A lone phenylalanine on a loop marked the site, which otherwise lay along β-strands. The target was the protein translation factor SUI1 homolog from Cenarchaeum symbiosum, and the binder was an antibody Fv.

Target: MAVICNTCGLPEDLCACGDLAKDSTKIIIRLETRRFKKKGTMIEGLDPKLNNLENVAKELKNKYACGGTAKEGYVFLQGDHRDTIKDTLVGLGFPESSIELH

Starting Fv: VH: QVQLVQSGAEVKKPGSSVKVSCKASGYNFSDDVNHWVRQAPGQGLEWMGIIDRFWRGTYYNQRFKGRVTITADESTSTAYMELSSLRSEDTAVYYCARSNFIIEYIEYWGQGTLVTVSS VL: DIVMTQTPLSLSVTPGQPASISCRSSQSLVDSNGDTLLHWYLQKPGQSPQLLIYKASNRFSGVPDRFSGSGSGTDFTLKISRVEAEDVGVYYCMQEKDDASTFGQGTKLEIK

Predicted complex (target, then binder):
């Protein structure tokens, strides 16, 4: 039986969680200030072919008890989560070396 | 496809109120921002306010503060704009419109509702 | 409120000729994220407004490539490279930088 990656759920030979997956995208985390002084955390560079962005958004919204949405290539969360979001993404299986805080 | 369908034209007397409805269809609106914009006959566009379902807030143009109330009914996907203490200069076509808070521009407009205020 | 000033207020153009519409804001429309919150709308006779250009220079889906937007800061231009009969209507610039959105006065485009 093929070994399944605990992070992404794919068989080991299809898993993109290693350094090679990093070559396809860089994940950028940045703060956005919106109209009416609202703040959100933008998470860009998520490859929709490698990730179910709706599920990533669902996990993050549950973790932070906040609103948020997913579109092709990004997840947006209500609030400023820059202090903890990198660790949270690593816990969801994203390589730490692919994540840049801006 | 997204559609915004507004209630029909109204004729009102000065001092009364009007409530215009705007029913949205076409997809799930958790990111929806509903705008109200009016246009007096032969005049330009005037932004009245929004209800933002994503951030859960309602914001008004201060010119209308105290006279305009914008609400939404999630179960029917319908937004409402109520304008009170009507005057003859409130005669206008009232548009609902929507944006997505992420994209920050109005994508879709309703057909408009003519409100005529006359004695 | 941010004042939006359009020039000219009226244009009469021979079909196939270019048209240019200017919009000036009383303060910068660049937000803290670096986005320029200026949009262009067309209201054809008897119709609701429709989006042409968002964030100064981006054509909305389905808008012909003869329409282009440019500018930054406080000075913006909408250009139509070759005016067609279907382009008749009133063009509005709109800002969403400030807590109260405002529109320009409108520019009426007619065919001579």
């Amino acid at each position: 039986m093929a070994v399944i990656c605990n992070t992404c759920g794919l068989p080991e030979d299809l898993c993109a969680c290693g350094d090679l997956a990093k070559d396809s995208t860089k994940i950028i985390i940045r703060l956005e200030t919106r109209r009416f002084k609202k703040k959100g955390t933008m998470i860009e560079g998520l490859d929709p072919k490698l990730n179910n962005l709706e599920n990533v958004a669902k996990e993050l919204k549950n973790k932070y008890a906040c609103g948020g949405t997913a579109k092709e290539g990004y997840v947006f969360l209500q609030g400023d989560h820059r202090d903890t979001i990198k660790d949270t993404l690593v816990g969801l299986g994203f390589p730490e070396s692919s994540i840049e805080l801006h | 496809q997204v559609q915004l369908v507004q209630s029909g034209a109204e004729v009102k007397k000065p001092g009364s109120s009007v409530k215009v409805s705007c029913k949205a269809s076409g997809y799930n609106f958790s990111d929806d921002v509903n705008h109200w914009v009016r246009q007096a006959p032969g005049q330009g566009l005037e932004w009245m306010g929004i209800i933002d379902r994503f951030w859960r807030g309602t914001y008004y143009n201060q010119r209308f503060k105290g006279r305009v109330t914008i609400t939404a009914d999630e179960s029917t996907s319908t937004a409402y704009m109520e304008l009170s203490s009507l005057r003859s200069e409130d005669t206008a076509v009232y548009y609902c419109a929507r944006s997505n808070f992420i994209i920050e521009y109005i994508e879709y407009w309703g057909q408009g509702t003519l409100v005529t205020v006359s004695s | 409120d941010i004042v939006m000033t359009q020039t000219p207020l009226s244009l009469s153009v021979t079909p196939g000729q270019p048209a240019s519409i200017s919009c000036r804001s009383s303060q910068s429309l660049v937000d803290s994220n670096g986005d320029t919150l200026l949009h262009w709308y067309l209201q054809k006779p008897g119709q609701s407004p429709q989006l042409l250009i968002y964030k100064a220079s981006n054509r909305f889906s389905g808008v012909p490539d003869r329409f282009s937007g440019s500018g930054s800061g406080t000075d913006f231009t909408l250009k139509i490279s070759r005016v067609e009969a279907e382009d008749v209507g009133v063009y509005y610039c709109m800002q969403e930088k400030d807590d109260a959105s405002t529109f320009g006065q409108g520019t009426k485009l007619e065919i001579k």

All structures and binding changes here were computed, and none was measured. HC and LC mark the antibody's heavy and light chains, each numbered sequentially, and residues without a chain label belong to the target.

At the start, that phenylalanine, F36, lay against HC I50, HC Y59 and LC D99. Its neighbours R34 and R35 formed salt bridges with HC E104 and LC E96, respectively, while hydrophobic HC side chains gathered around F76.

## HC F54H and HC E104D

HC F54 rested on G67, G68, F76 and Q78, and HC E104 paired with R34. Predicted binding strength for this variant seemed lower than for the starting sequence, which remained the parent.

The histidine added a hydrogen bond to Q78 but left F76, and the shorter aspartate lost the salt bridge. Thinner hydrophobic cover, poorer reach or both may have been responsible.

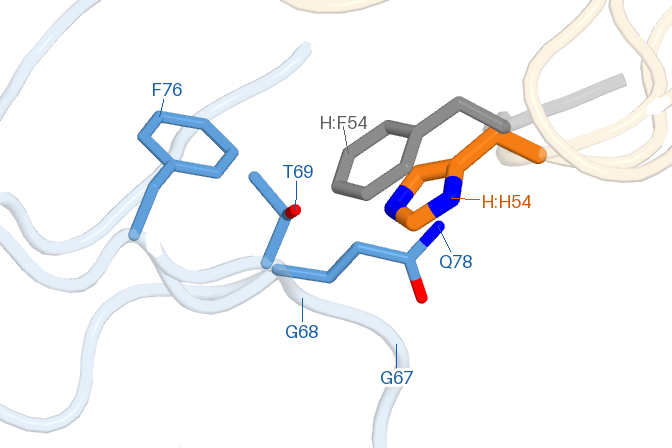
HC F54H beside G67, G68, T69, F76 and Q78, with the old side chain gray, the new one orange and target residues blue. The close-ups each come from a single predicted structure, whose polar contacts are dashed; only those that persist from model to model count as bonds in the text.

## HC G57A and LC D98S

HC G57 had no lasting contact, while LC D98 made a backbone hydrogen bond to R35. With these mutations, modelled binding improved slightly, and the variant became the parent sequence.

Neither position changed its contacts. Nearby, HC Y59 gained a hydrogen bond to K38 and LC D99 one to the F36 backbone, so the benefit may have been indirect.

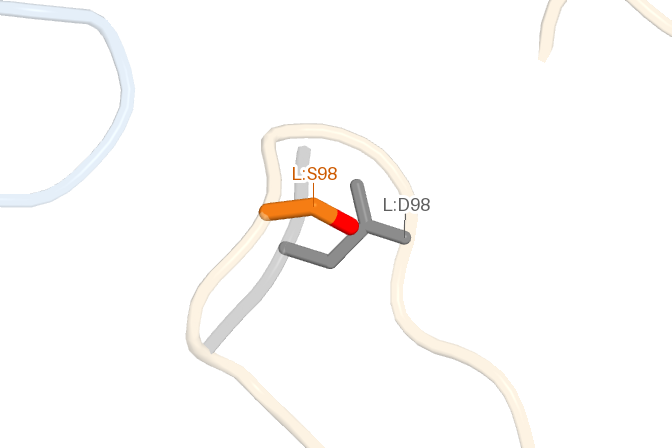
LC D98S, with no target residue near enough to draw.

## HC N100D, HC I102L, LC A56V and LC S101G

HC I102 touched Y74 and F76, LC S101 hydrogen-bonded to R35, and the other two had no regular partner. We expected stronger binding than the parent's from the prediction, and all four were carried forward.

HC D100 formed a salt bridge with K71. HC L102 kept both aromatics, reached R34 and M42, and made a backbone hydrogen bond to R34. The charge pair and broader packing plausibly outweighed lost hydrogen bonds, including the serine's, though no mutation could be credited alone.

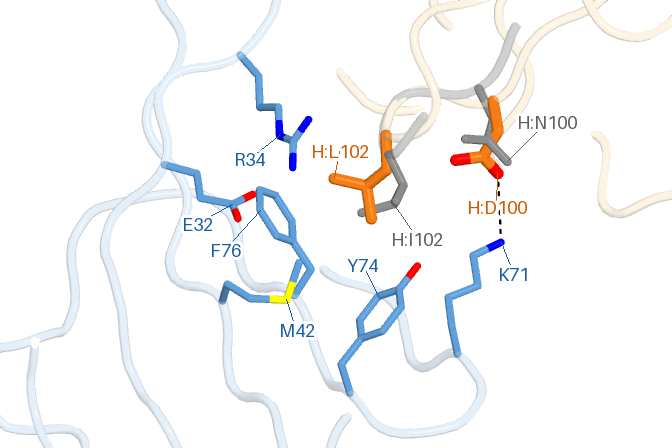
HC I102L and HC N100D among E32, R34, M42, K71, Y74 and F76.

## HC W55N and HC A57Y

HC W55 spanned R34, F36, K38, F76 and Q78, and HC A57 by now touched F36. Computed binding appeared far weaker than for the parent sequence, which was kept.

The asparagine held only Q78, the tyrosine stayed on F36, and the antibody shifted on the target. A small amide probably could not replace an indole bridging loop and strands, although the tyrosine's bulk may have contributed.

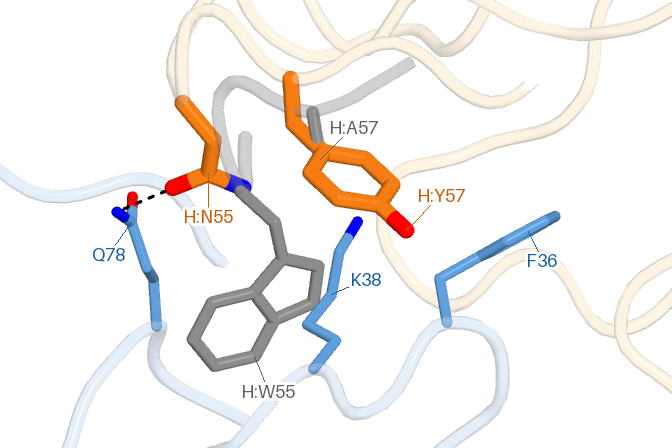
HC W55N and HC A57Y near F36, K38 and Q78, with the parent superimposed on the variant.

## HC D31Y and HC F101A

In the parent, HC D31 hydrogen-bonded to T69 and paired with K71, while HC F101 lay on T69 and F76. The predicted consequence was slightly better binding, making this the new parent sequence.

The tyrosine only grazed G68 and T69, and the alanine made no stable contact. However, HC L102 moved onto T69 and K71, and HC D52 gained a salt bridge to R35 as HC E104 lost its own to R34. Removing the phenyl ring may have let the leucine settle better.

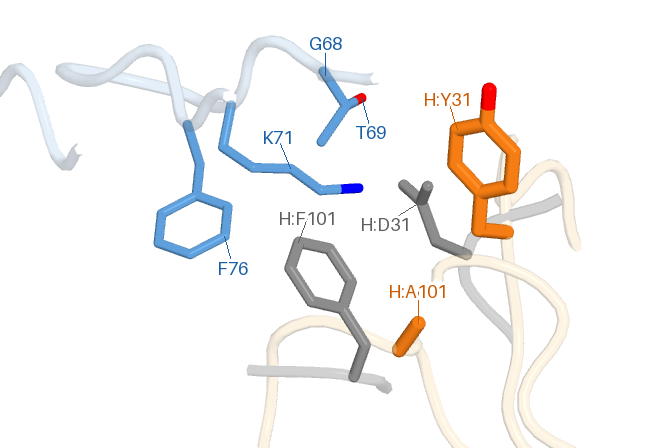
HC D31Y and HC F101A with G68, T69, K71 and F76.

## HC S99G and HC A101F

Neither old residue engaged the target consistently. For this variant, binding was expected to be weaker than the parent's, and it was set aside.

The restored ring returned to T69 and F76, while HC L102 lost T69 and HC D52 lost its salt bridge. Ring and leucine apparently competed for one surface, though glycine could also have loosened the loop.

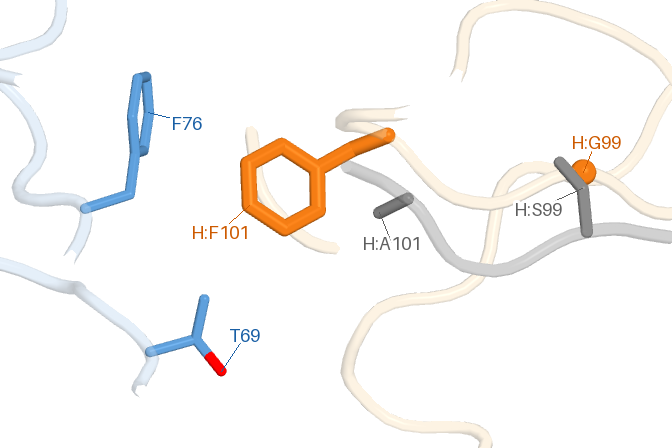
HC A101F and HC S99G with T69 and F76.

## HC L102E, LC N33Y, LC E96R and LC D99W

HC L102 covered T69, K71, Y74 and F76. LC N33 met E32 and the T33 backbone, LC E96 paired with R35, and LC D99 held F36. Modelled binding strength came out far below the parent's, and none of the mutations was kept.

The antibody could not be placed reliably, so the new contacts were unknown. Putting a carboxylate against aromatics and an arginine opposite R35 were both plausible liabilities.

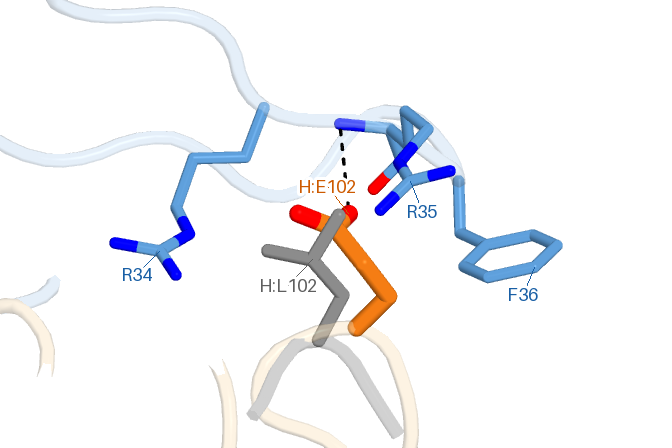
HC L102E with R34, R35 and F36, the parent overlaid on the variant.

## HC Y31D and HC D32S

HC Y31 brushed G68 and T69, and HC D32 had no persistent partner. With this pair, predicted binding held about steady, and the parent sequence stayed.

HC D31 recovered its bonds to T69 and K71. HC E104 regained its salt bridge to R34 while HC D52 lost its bridge to R35, suggesting a roughly even exchange of polar contacts.

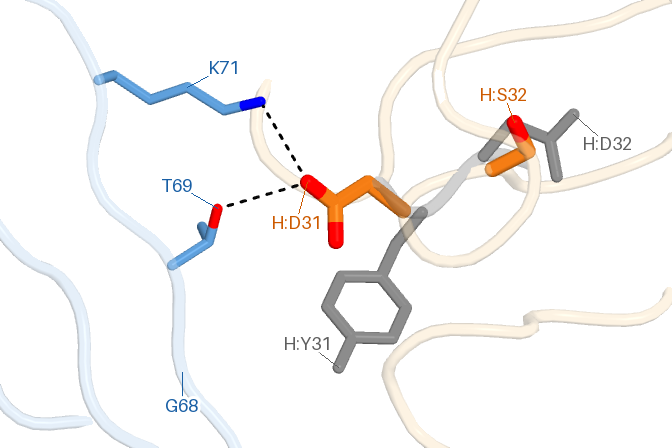
HC Y31D and HC D32S with G68, T69 and K71.

## HC N28T, HC R53M, HC A101F and LC V30L

None of the four original residues touched the target steadily. We expected this variant to bind more weakly than the parent, which was retained.

Only the phenylalanine made contact, on T69 and F76, and HC L102 again lost T69. The recurrence with different companion mutations cast suspicion on the ring.

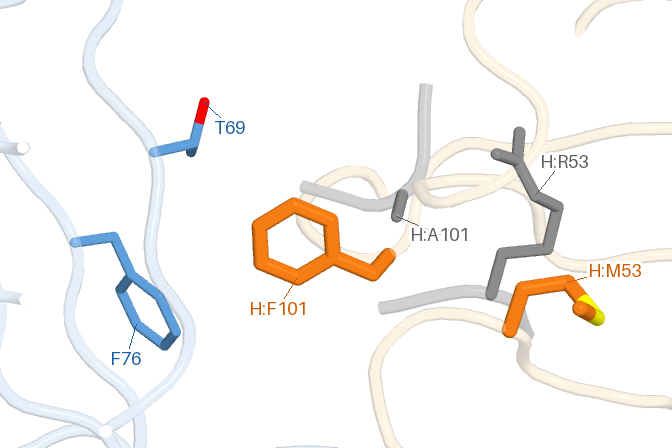
HC A101F and HC R53M with T69 and F76.

## HC V33T and HC A101F

HC V33 just reached R35, and HC A101 had no firm contact. Predicted affinity seemed lower than for the parent sequence, so neither mutation was adopted.

The threonine found no partner. The ring reoccupied T69 and F76, and HC L102 left both T69 and K71. This again fitted competition between the neighbours, although HC A101F was never tested alone.

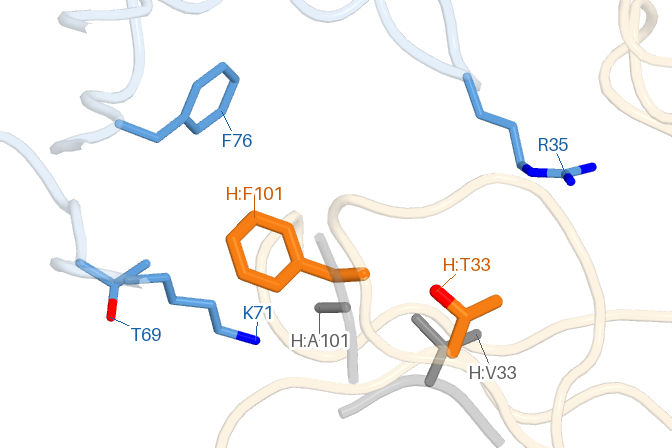
HC A101F and HC V33T with R35, T69, K71 and F76.

## HC D100E and LC N33S

HC D100 paired with K71, while LC N33 lay against E32 and hydrogen-bonded to the T33 backbone. These mutations worsened computed binding, leaving the parent in place.

The glutamate kept the salt bridge, and the serine kept E32 but lost the hydrogen bond. Serine was perhaps too short, though the longer acid might also have disturbed the fit, since HC I50 and HC D52 lost contacts around R35.

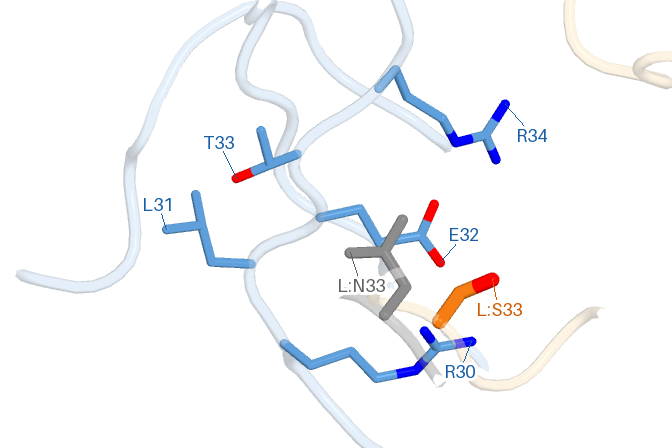
LC N33S beside R30, L31, E32, T33 and R34.

## HC V33D and HC I103W

Both old side chains only skimmed R35. Binding for this variant was expected to be far weaker than the parent's, and it was dropped.

The aspartate formed no salt bridge with R35. The tryptophan reached Y74, but HC I50 and HC D52 came away from F36. Added bulk or an unpaired charge may have loosened the hold on the target's loop.

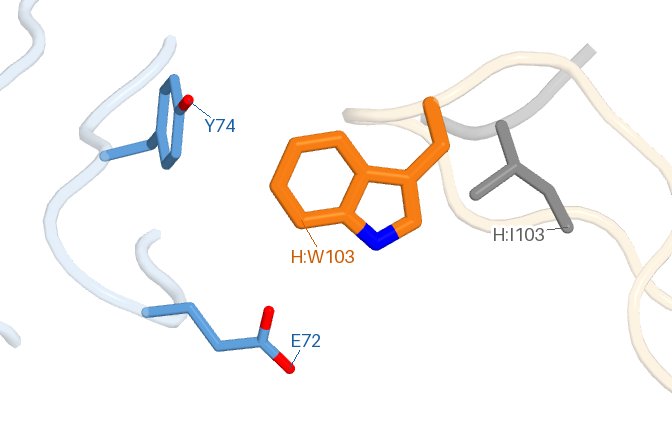
HC I103W near E72 and Y74.

## HC W55T and LC D99V

HC W55 stretched from R34, F36 and K38 to F76 and Q78, and LC D99 touched F36 and hydrogen-bonded to its backbone. Modelled binding looked far weaker than for the parent sequence, which stood.

No trustworthy arrangement emerged to explain this. Chemically, threonine lacked the indole's broad face and valine had no polar side chain, so either could have weakened the grip around F36.

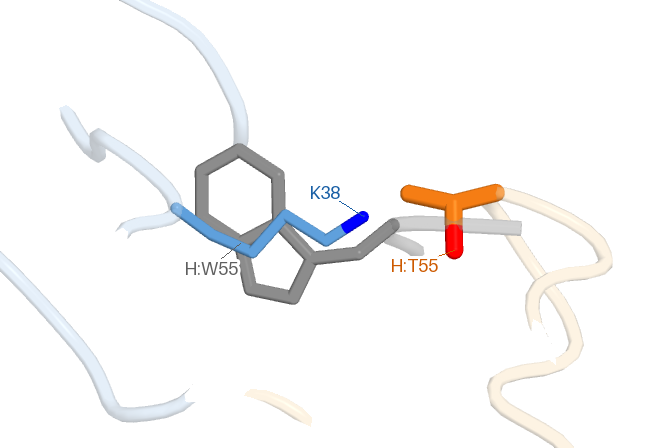
HC W55T with K38, the parent overlaid on the variant.

## HC Y31D and HC R53M

HC Y31 lightly touched G68 and T69, and HC R53 had no consistent contact. Predicted binding was essentially unchanged, and the parent was kept.

The aspartate again bonded to T69 and K71, while the methionine found no partner. Those polar bonds may have done little more than repay the cost of shedding water.

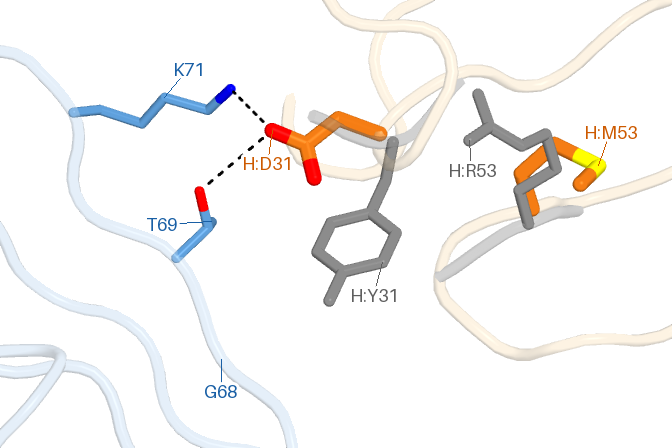
HC Y31D and HC R53M with G68, T69 and K71.

## The resulting design

The best design was the variant that introduced HC D31Y and HC F101A, on top of HC G57A, HC N100D, HC I102L, LC A56V, LC D98S and LC S101G. It was predicted to bind far better than the start, with moderate confidence in the modelled interface.

Final Fv: VH: QVQLVQSGAEVKKPGSSVKVSCKASGYNFSYDVNHWVRQAPGQGLEWMGIIDRFWRATYYNQRFKGRVTITADESTSTAYMELSSLRSEDTAVYYCARSDALIEYIEYWGQGTLVTVSS VL: DIVMTQTPLSLSVTPGQPASISCRSSQSLVDSNGDTLLHWYLQKPGQSPQLLIYKVSNRFSGVPDRFSGSGSGTDFTLKISRVEAEDVGVYYCMQEKSDAGTFGQGTKLEIK

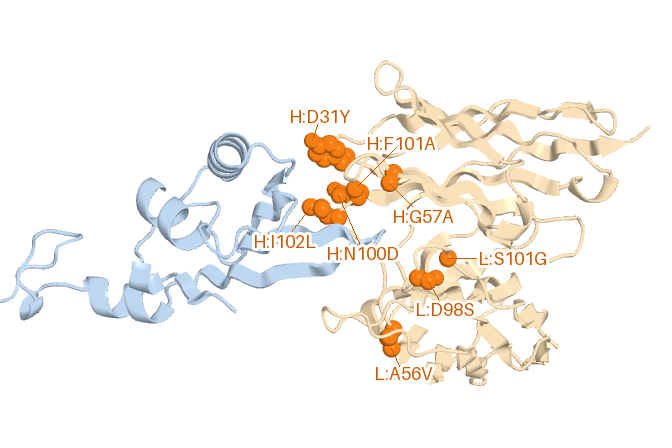
The final complex, with the target pale blue, the antibody pale orange and side chains that differ from the start as orange spheres.

The predictions favored hydrophobic cover around F76: phenylalanine at HC 54, tryptophan at HC 55 reaching across to F36, and leucine at HC 102 beside a small residue at HC 101. They also favored keeping F36 enclosed by HC I50, HC D52, HC A57, HC Y59 and LC D99. Acids faced the basic residues, HC D100 at K71 and both HC D52 and LC E96 at R35, while the amide of LC N33 reached the T33 backbone. HC 31 appeared to tolerate either tyrosine or aspartate.

Since mutations always came in groups, the warnings remained inferences. The predictions argued against shrinking HC W55, restoring phenylalanine at HC 101, or combining an acid at HC 33 with bulk at HC 103. They also disfavored variants that charged HC 102, reversed the charge at LC 96 or made LC 99 hydrophobic.